The target is a bacterial thioredoxin domain-containing protein.

Target sequence: MTLLHPPLIGACTLALASLLAPMAQAADMGQTAPSFELPGHKGPIQLSAYKGKTVYLDFWASWCGPCKQSFPWMNDMQKRYSSSGLRVIGVNLDQKTDDAKAFLADTPAHFDVAYDPEGKTPKSYGIKGMPTSLLIGPDGKVLMVHQGFKEENRPELEKQIKQALHLKD

Starting binder sequence: MSIHKRRAIRALDDLEEDIERKARRDPTGEMAELLREARRLIPLIVRKLAAYPDDDLDMMMFASRIQLAARRVRDMIN

Predicted structure:
């Protein structure tokens, strides 16, 4: 009777077939960002602890080539805007945390790093590729979702950060 | 060929091998059907990846999508 409940085959086929379609748009803008509590570089990280701050949340892994390119820019954003209420959080998706630590030894993060070796946050956030970044307002709502990181996007990304912080251009 | 392309292709090859081993143990079941779909889809995915220039940032993002998808499928069947 329930042969039309093909959870395994249908889900697996859909995951592969989705690679042939354009990436899904950011349907979650305006929604409350999913919560998380993860072990972190300097102790546990809970998204709820950043209520009242504007959060630039970046998903990365050591095997993600372009993720390395965004780190100097994110360090700069954290440095320039932390006093205005910006917090950068990098969520690491490596299954082996030692790979993430090796990456960080070569590519320092001057922002908070959370580790998600079980991959819970890509599922709850709908992350389909990396790097993927979100801008989360002080009320916890998603203001922006950005996929990829290209040098030409830096001015617009920074403009959106400043707008979220209510800073004059 | 870019290391990013090689890693993504390897992830798809490893996934297909896992599906094949499981299908051999259950040749009339779900894994045999999944193997047929994987053999249809994986060559298309590899062709799309190969069409990117090497060291292209969009290629590297697509390669990361491949690796994340392959990881999810392997977790679901194991």
């Amino acid at each position: 009777m329930t042969l039309l409940h093909p959870p395994l085959i249908g889900a697996c086929t859909l995951a592969l077939a989705s690679l042939l379609a354009p990436m899904a748009q950011a349907a979650d803008m305006g929604q409350t960002a999913p919560s998380f509590e993860l072990p972190g570089h300097k102790g546990p990280i809970q998204l709820s602890a950043y209520k009242g701050k504007t959060v630039y949340l970046d998903f990365w892994a050591s095997w993600c080539g372009p993720c390395k390119q965004s780190f100097p820019w994110m360090n700069d954003m954290q440095k320039r805007y932390s006093s205005s209420g910006l917090r950068v959080i990098g969520v690491n998706l490596d299954q082996k945390t030692d790979d993430a630590k090796a990456f960080l030894a070569d590519t320092p993060a001057h922002f908070d790093v959370a580790y998600d070796p079980e991959g819970k946050t890509p599922k709850s956030y709908g992350i389909k590729g990396m790097p993927t970044s979100l801008l989360i307002g002080p009320d916890g709502k998603v203001l922006m979702v950005h996929q990829g990181f290209k040098e030409e996007n830096r001015p617009e990304l920074e403009k959106q950060i400043k707008q979220a912080l209510h800073l004059k251009d | 060929m870019s290391i990013h392309k090689r890693r993504a292709i390897r992830a798809l090859d490893d996934l297909e091998e896992d599906i094949e081993r499981k299908a051999r143990r259950d040749p009339t079941g779900e894994m045999a059907e999944l193997l047929r779909e994987a053999r249809r889809l994986i060559p298309l995915i590899v062709r799309k990846l190969a069409a990117y220039p090497d060291d292209d940032l969009d290629m590297m993002m697509f390669a990361s999508r491949i690796q994340l998808a392959a990881r999810r499928v392997r977790d679901m069947i194991n």

All structures and binding outcomes here are computational predictions, and none was checked by experiment.

## Trial 1: L41N and R71A

In the binder's second helix, L41 lay against target A17. In its third, R71 touched target Q95 and hydrogen-bonded to the backbone of P117. The double mutant was expected to be a weaker binder than the starting design. It could not be placed reliably on the target, so neither mutation could be singled out, and both were dropped.

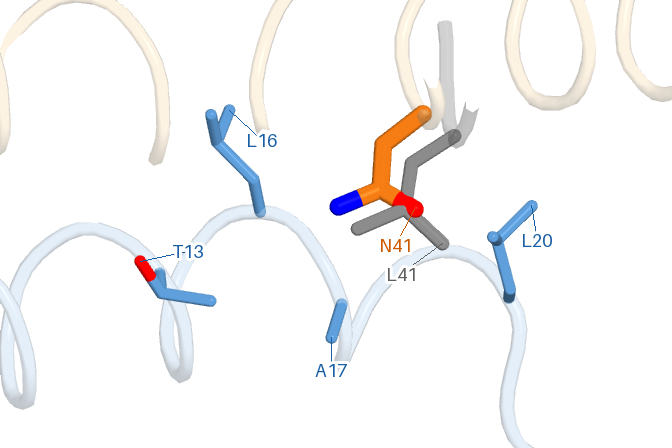
L41N near target T13, L16, A17 and L20, with the old side chain gray, the new one orange and target residues blue. Dashes in these pictures mark polar contacts in a single prediction; only those that persist from model to model count as bonds in the text.

## Trial 2: E30R and R72Q

Binder E30, in helix 2, rested on target I9, while R72, in helix 3, grazed target K128. Predicted binding stayed about the same, and the starting design remained the current lead. R30 still met I9, Q72 had no steady partner, and binder E33 lost touch with I9. The tolerated charge reversal suggested that position 30 contributed mainly through its side-chain carbons.

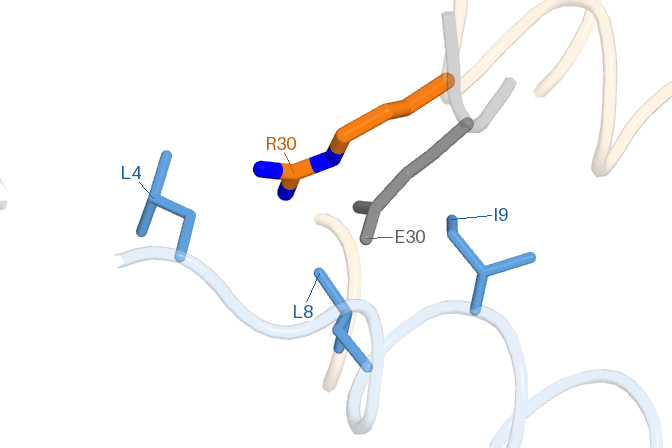
E30R beside target L4, L8 and I9.

## Trial 3: L44N

Binder L44, in helix 2, sat against target L20. Asparagine left the expected binding essentially unchanged and was not adopted. N44 still touched L20, so this contact apparently did not require a hydrophobic side chain.

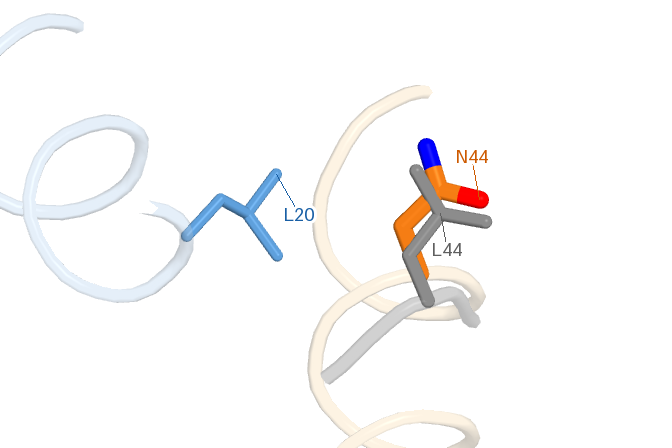
L44N beside target L20.

## Trial 4: M61Y and L68I

Both mutations fell in helix 3, where M61 contacted target M23 and Q147, and L68 skimmed the target's I127–G129 loop. The variant was expected to be a stronger binder and became the current lead. Y61 kept methionine's partners and added G129, M130 and G148, while I68 settled against G129 and M130. Glycines leave backbone exposed for a flat ring to cover, which plausibly suited tyrosine, although either mutation could have supplied the gain.

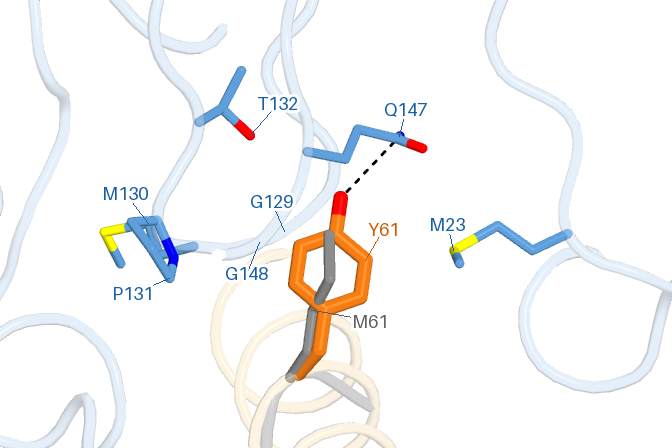
M61Y among target M23, G129, M130, Q147 and G148.

## Trial 5: H4R and D75K

Binder H4, in helix 1, lightly touched target W63 and G65, and D75, in helix 3, brushed target E118. A much weaker binder was predicted, and the pair was discarded. R4 now met target Q95, and K75 found no lasting contact. The whole binder had shifted: its L57 moved from target P66 and K150 to the I127–G129 loop, and its D58 lost a salt bridge to K150. That displacement probably explained the decline, whichever mutation caused it.

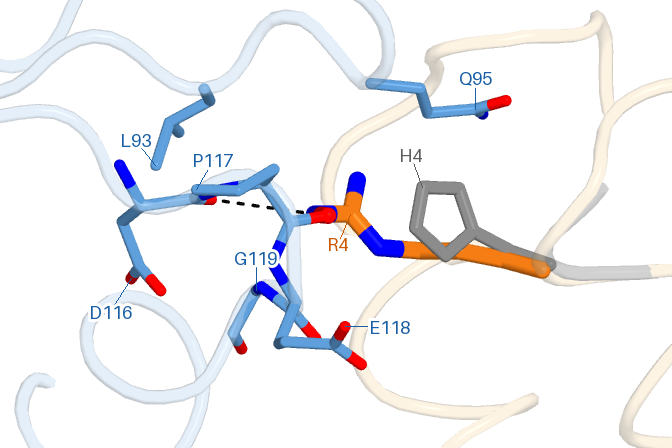
H4R near target L93, Q95 and D116–G119, with the old binder overlaid on the new pose.

## Trial 6: L57Q

Binder L57, early in helix 3, leaned on target P66 and K150. With glutamine there, the design was expected to bind more strongly, and it took over as the current lead. Q57 stayed against K150 and hydrogen-bonded to target Q69. Its amide likely suited these polar neighbors better than leucine, which cannot make side-chain hydrogen bonds.

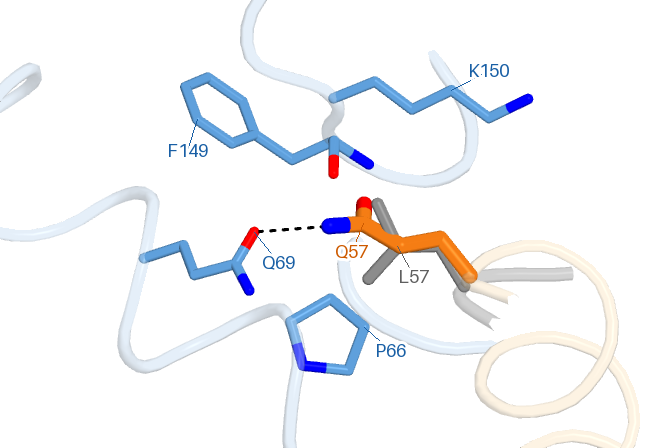
L57Q among target P66, Q69, F149 and K150.

## Trial 7: T28S and D75R

Neither binder T28, in a loop, nor D75 had a steady target contact in the current lead. This combination was expected to be a weaker binder and was set aside. S28 made no contact either, and R75 reached target Q95. Binder R71 lost both Q95 and a hydrogen bond to the backbone of target L93, while binder H4, Q67 and I68 gained contacts around target W63 and G65. These mixed changes offered no clear explanation.

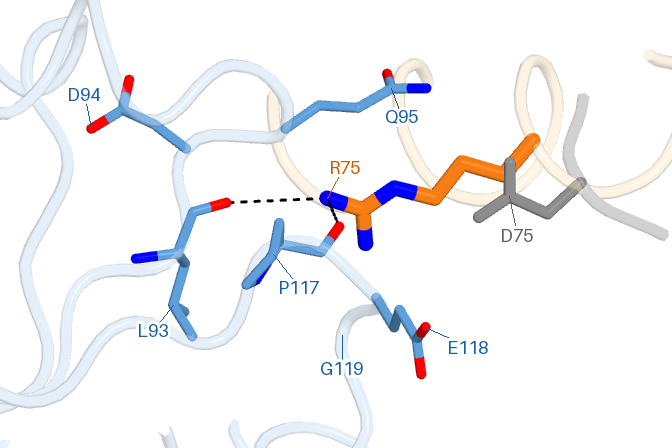
D75R near target L93–Q95 and P117–G119.

## Trial 8: I68W and D75R

Binder I68 lay against target G129 and M130, while D75 still had no regular partner. The prediction was for a stronger binder, so both mutations entered the current lead. W68 spread across target W63, L93, P122 and I127–M130, a largely nonpolar pocket suited to a broad aromatic ring. R75 touched Q95 and hydrogen-bonded to the backbone of P117. Since D75R had also appeared in the unfavorable trial 7, tryptophan was the likelier source of the gain, perhaps also helping to position the arginine.

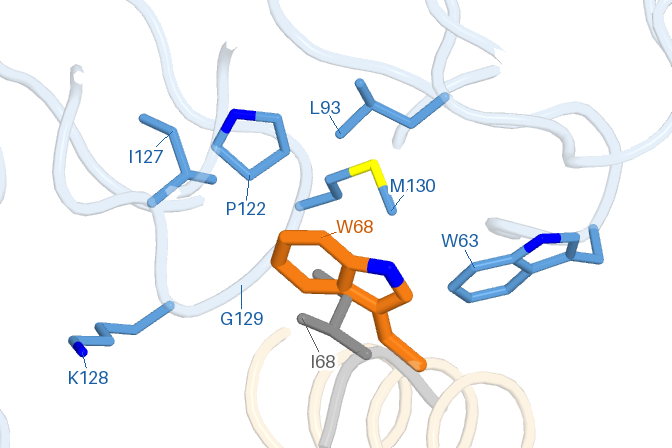
I68W among target W63, L93, P122 and I127–M130.

## Trial 9: I66K and R71Y

In helix 3, binder I66 rested on target L19, and R71 on target W63. Expected binding fell sharply, and neither mutation was kept. No dependable complex emerged, leaving no contacts to interpret. Placing a charged lysine against the hydrophobic L19 may have been costly, but R71 had also been replaced in trial 1, where docking was similarly uncertain.

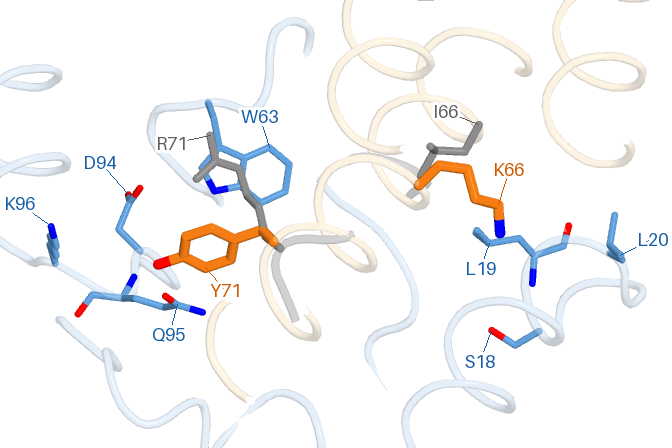
R71Y and I66K near target S18–L20, W63 and D94–K96, with the variant overlaid on the earlier design's pose.

## Trial 10: R72Q and R74K

Binder R72 only grazed target A15, and R74, also in helix 3, had no consistent contact. Together the mutations gave what was expected to be a stronger binder, the new current lead. Neither new side chain engaged the target steadily. Elsewhere, binder R75 gained a hydrogen bond to the backbone of target E118, S64 regained contact with target M130, and W68 lost some packing. Any benefit seemed indirect, and R72Q had brought no gain alongside E30R in trial 2.

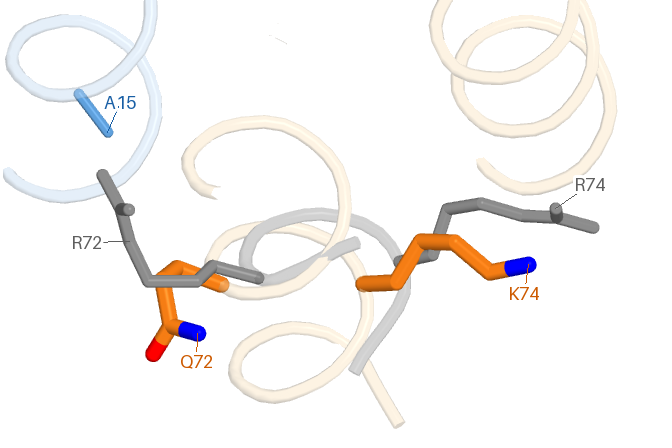
R72Q and R74K, shown with target A15.

## Trial 11: E37D

Binder E37, in helix 2, touched target T13. Shortening it to aspartate made little difference to predicted binding, so glutamate stayed. D37 kept the contact and added a hydrogen bond to T13. Such a bond may only replace one made to water, and need not add strength.

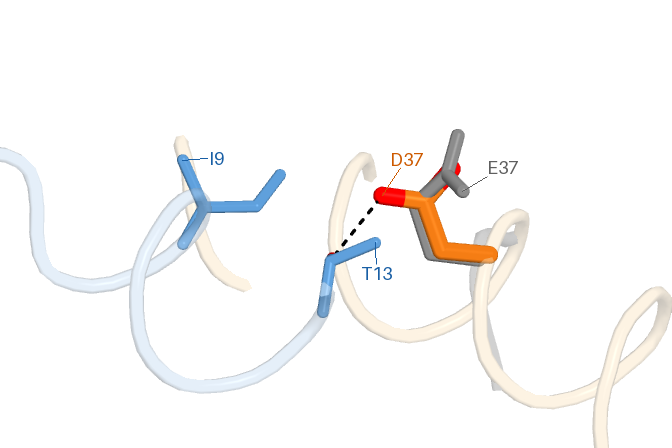
E37D near target I9 and T13.

## Trial 12: R75Y and I77F

Binder R75 contacted target Q95 and E118 and hydrogen-bonded to the backbones of P117 and E118. Near the binder's C-terminus, I77 brushed target C12. The variant was expected to be a far weaker binder and was rejected. Y75 retained only Q95, while F77 grazed target L8. Losing arginine's hydrogen bonds was a likely cause, though phenylalanine could have contributed.

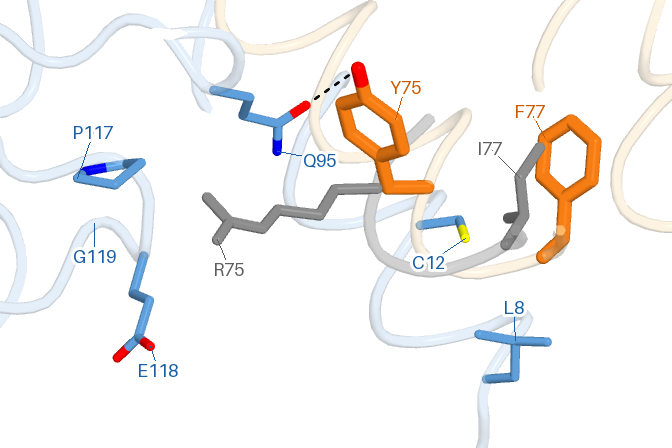
R75Y and I77F near target L8, C12, Q95 and P117–G119.

## Trial 13: I19L and R75D

Binder I19, in helix 1, had no steady target contact, whereas R75 held the target's P117–E118 backbone. Predicted binding weakened greatly, and the current lead stood. The binder's new L19 also made no contact, and D75 scarcely reached Q95. Aspartate is short, cannot donate those hydrogen bonds and brings negative charge near E118. With trial 12, this suggested that arginine mattered in the current lead, although neither trial changed it alone.

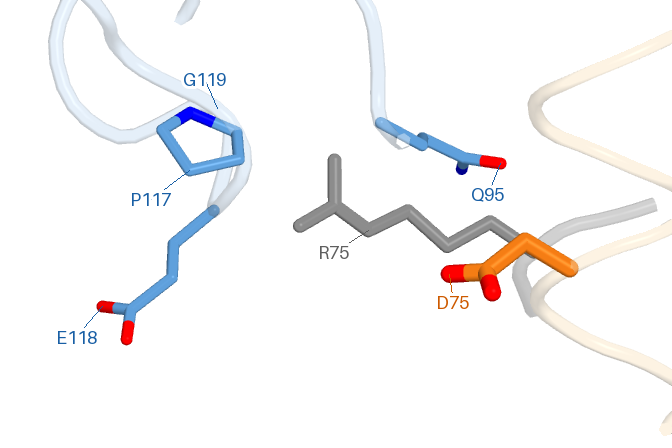
R75D near target Q95 and P117–G119.

## Trial 14: L12K

Binder L12, in helix 1, made only glancing contact with target L16. The lysine variant was expected to be a much weaker binder and went no further. K12 had no stable target contact. Binder E37, R65 and V73 lost target T13, M23 and L16, respectively, while binder K48 gained hydrogen bonds to the target backbone. Leucine may have supported the packing of the binder's own helices, which a charge could disturb.

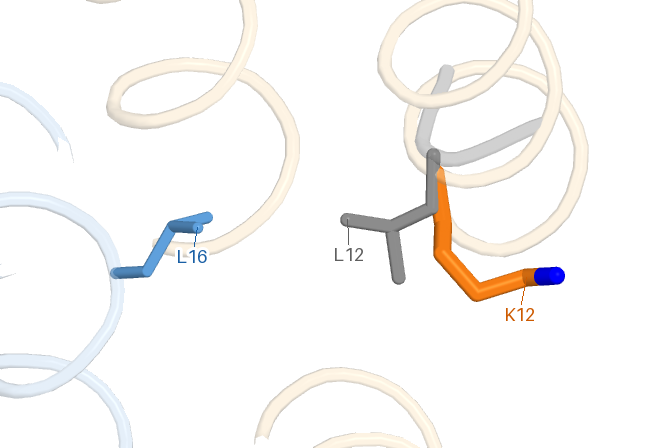
L12K near target L16.

## Trial 15: Q57N and W68L

Binder Q57 now touched target K150 and hydrogen-bonded to the backbone of E151. W68 filled its pocket and hydrogen-bonded to the backbone of target I127. Shrinking both produced a far weaker predicted binder, which was discarded. N57 kept K150 but lost the hydrogen bond. L68 reached neither L93 nor P122 and could not bond to I127, while binder R75 lost its hold on Q95 and P117. Reach probably mattered, though the two mutations' effects could not be separated.

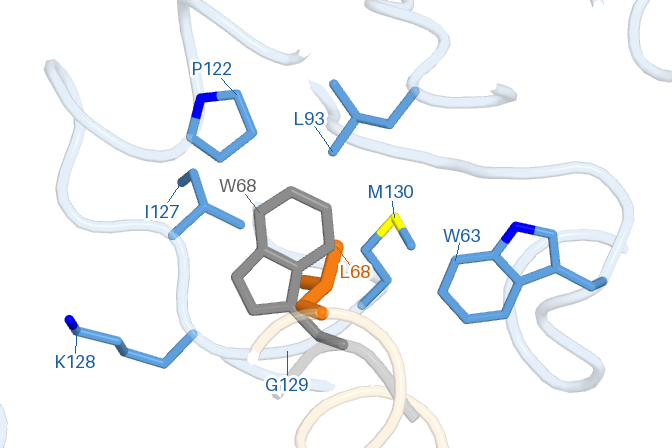
W68L among target W63, L93, P122 and I127–M130.

## Trial 16: M31I and R65A

Binder M31, in helix 2, skimmed target L8. R65, in helix 3, hydrogen-bonded to the backbone of target S18 and contacted L19, M23, K128 and G129. The variant was expected to bind about as well as the current lead and did not replace it. A65 only brushed those neighbors, but I31 met target L4, and binder K48 and Y61 gained hydrogen bonds to the target backbone. Either these compensated, or R65 mattered less than its contacts implied.

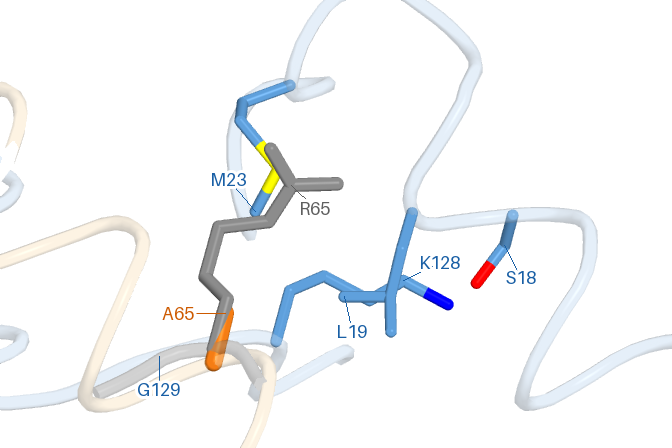
R65A near target S18, L19, M23, K128 and G129.

## The design and its target

The best design overall came from trial 10 and carried L57Q, M61Y, L68W, R72Q, R74K and D75R. It was expected to be a far stronger binder than the starting design, with a confidently modelled interface.

Final binder sequence: MSIHKRRAIRALDDLEEDIERKARRDPTGEMAELLREARRLIPLIVRKLAAYPDDDQDMMYFASRIQWAARQVKRMIN

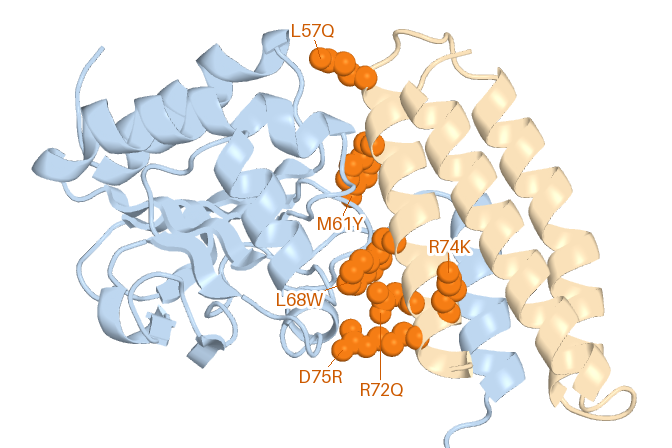
The final complex, with the target pale blue, the binder pale orange and side chains that differ from the start as orange spheres.

The predictions favor a binder that covers the target's hydrophobic L8–L20 helix with nonpolar side chains, here L15, L34, L41, I45, F62, I66, V73 and M76. Binder helix 3 carries most other contacts. There the models prefer tryptophan at 68 for the target's W63/L93/P122 pocket, tyrosine at 61 over target G129 and G148, and glutamine at 57 near target K150, which also pairs with binder D58. Alongside W68, they favor arginine at 75 for the target's P117–E118 backbone. Several of these preferences rest on paired mutations.

Binder positions 30, 37, 44 and 65 appear tolerant. The predictions argue against lysine at 12 and, less conclusively, against polar replacements at 41 or 66, arginine at 4, shortening 57 or 68, and replacing R71 or R75.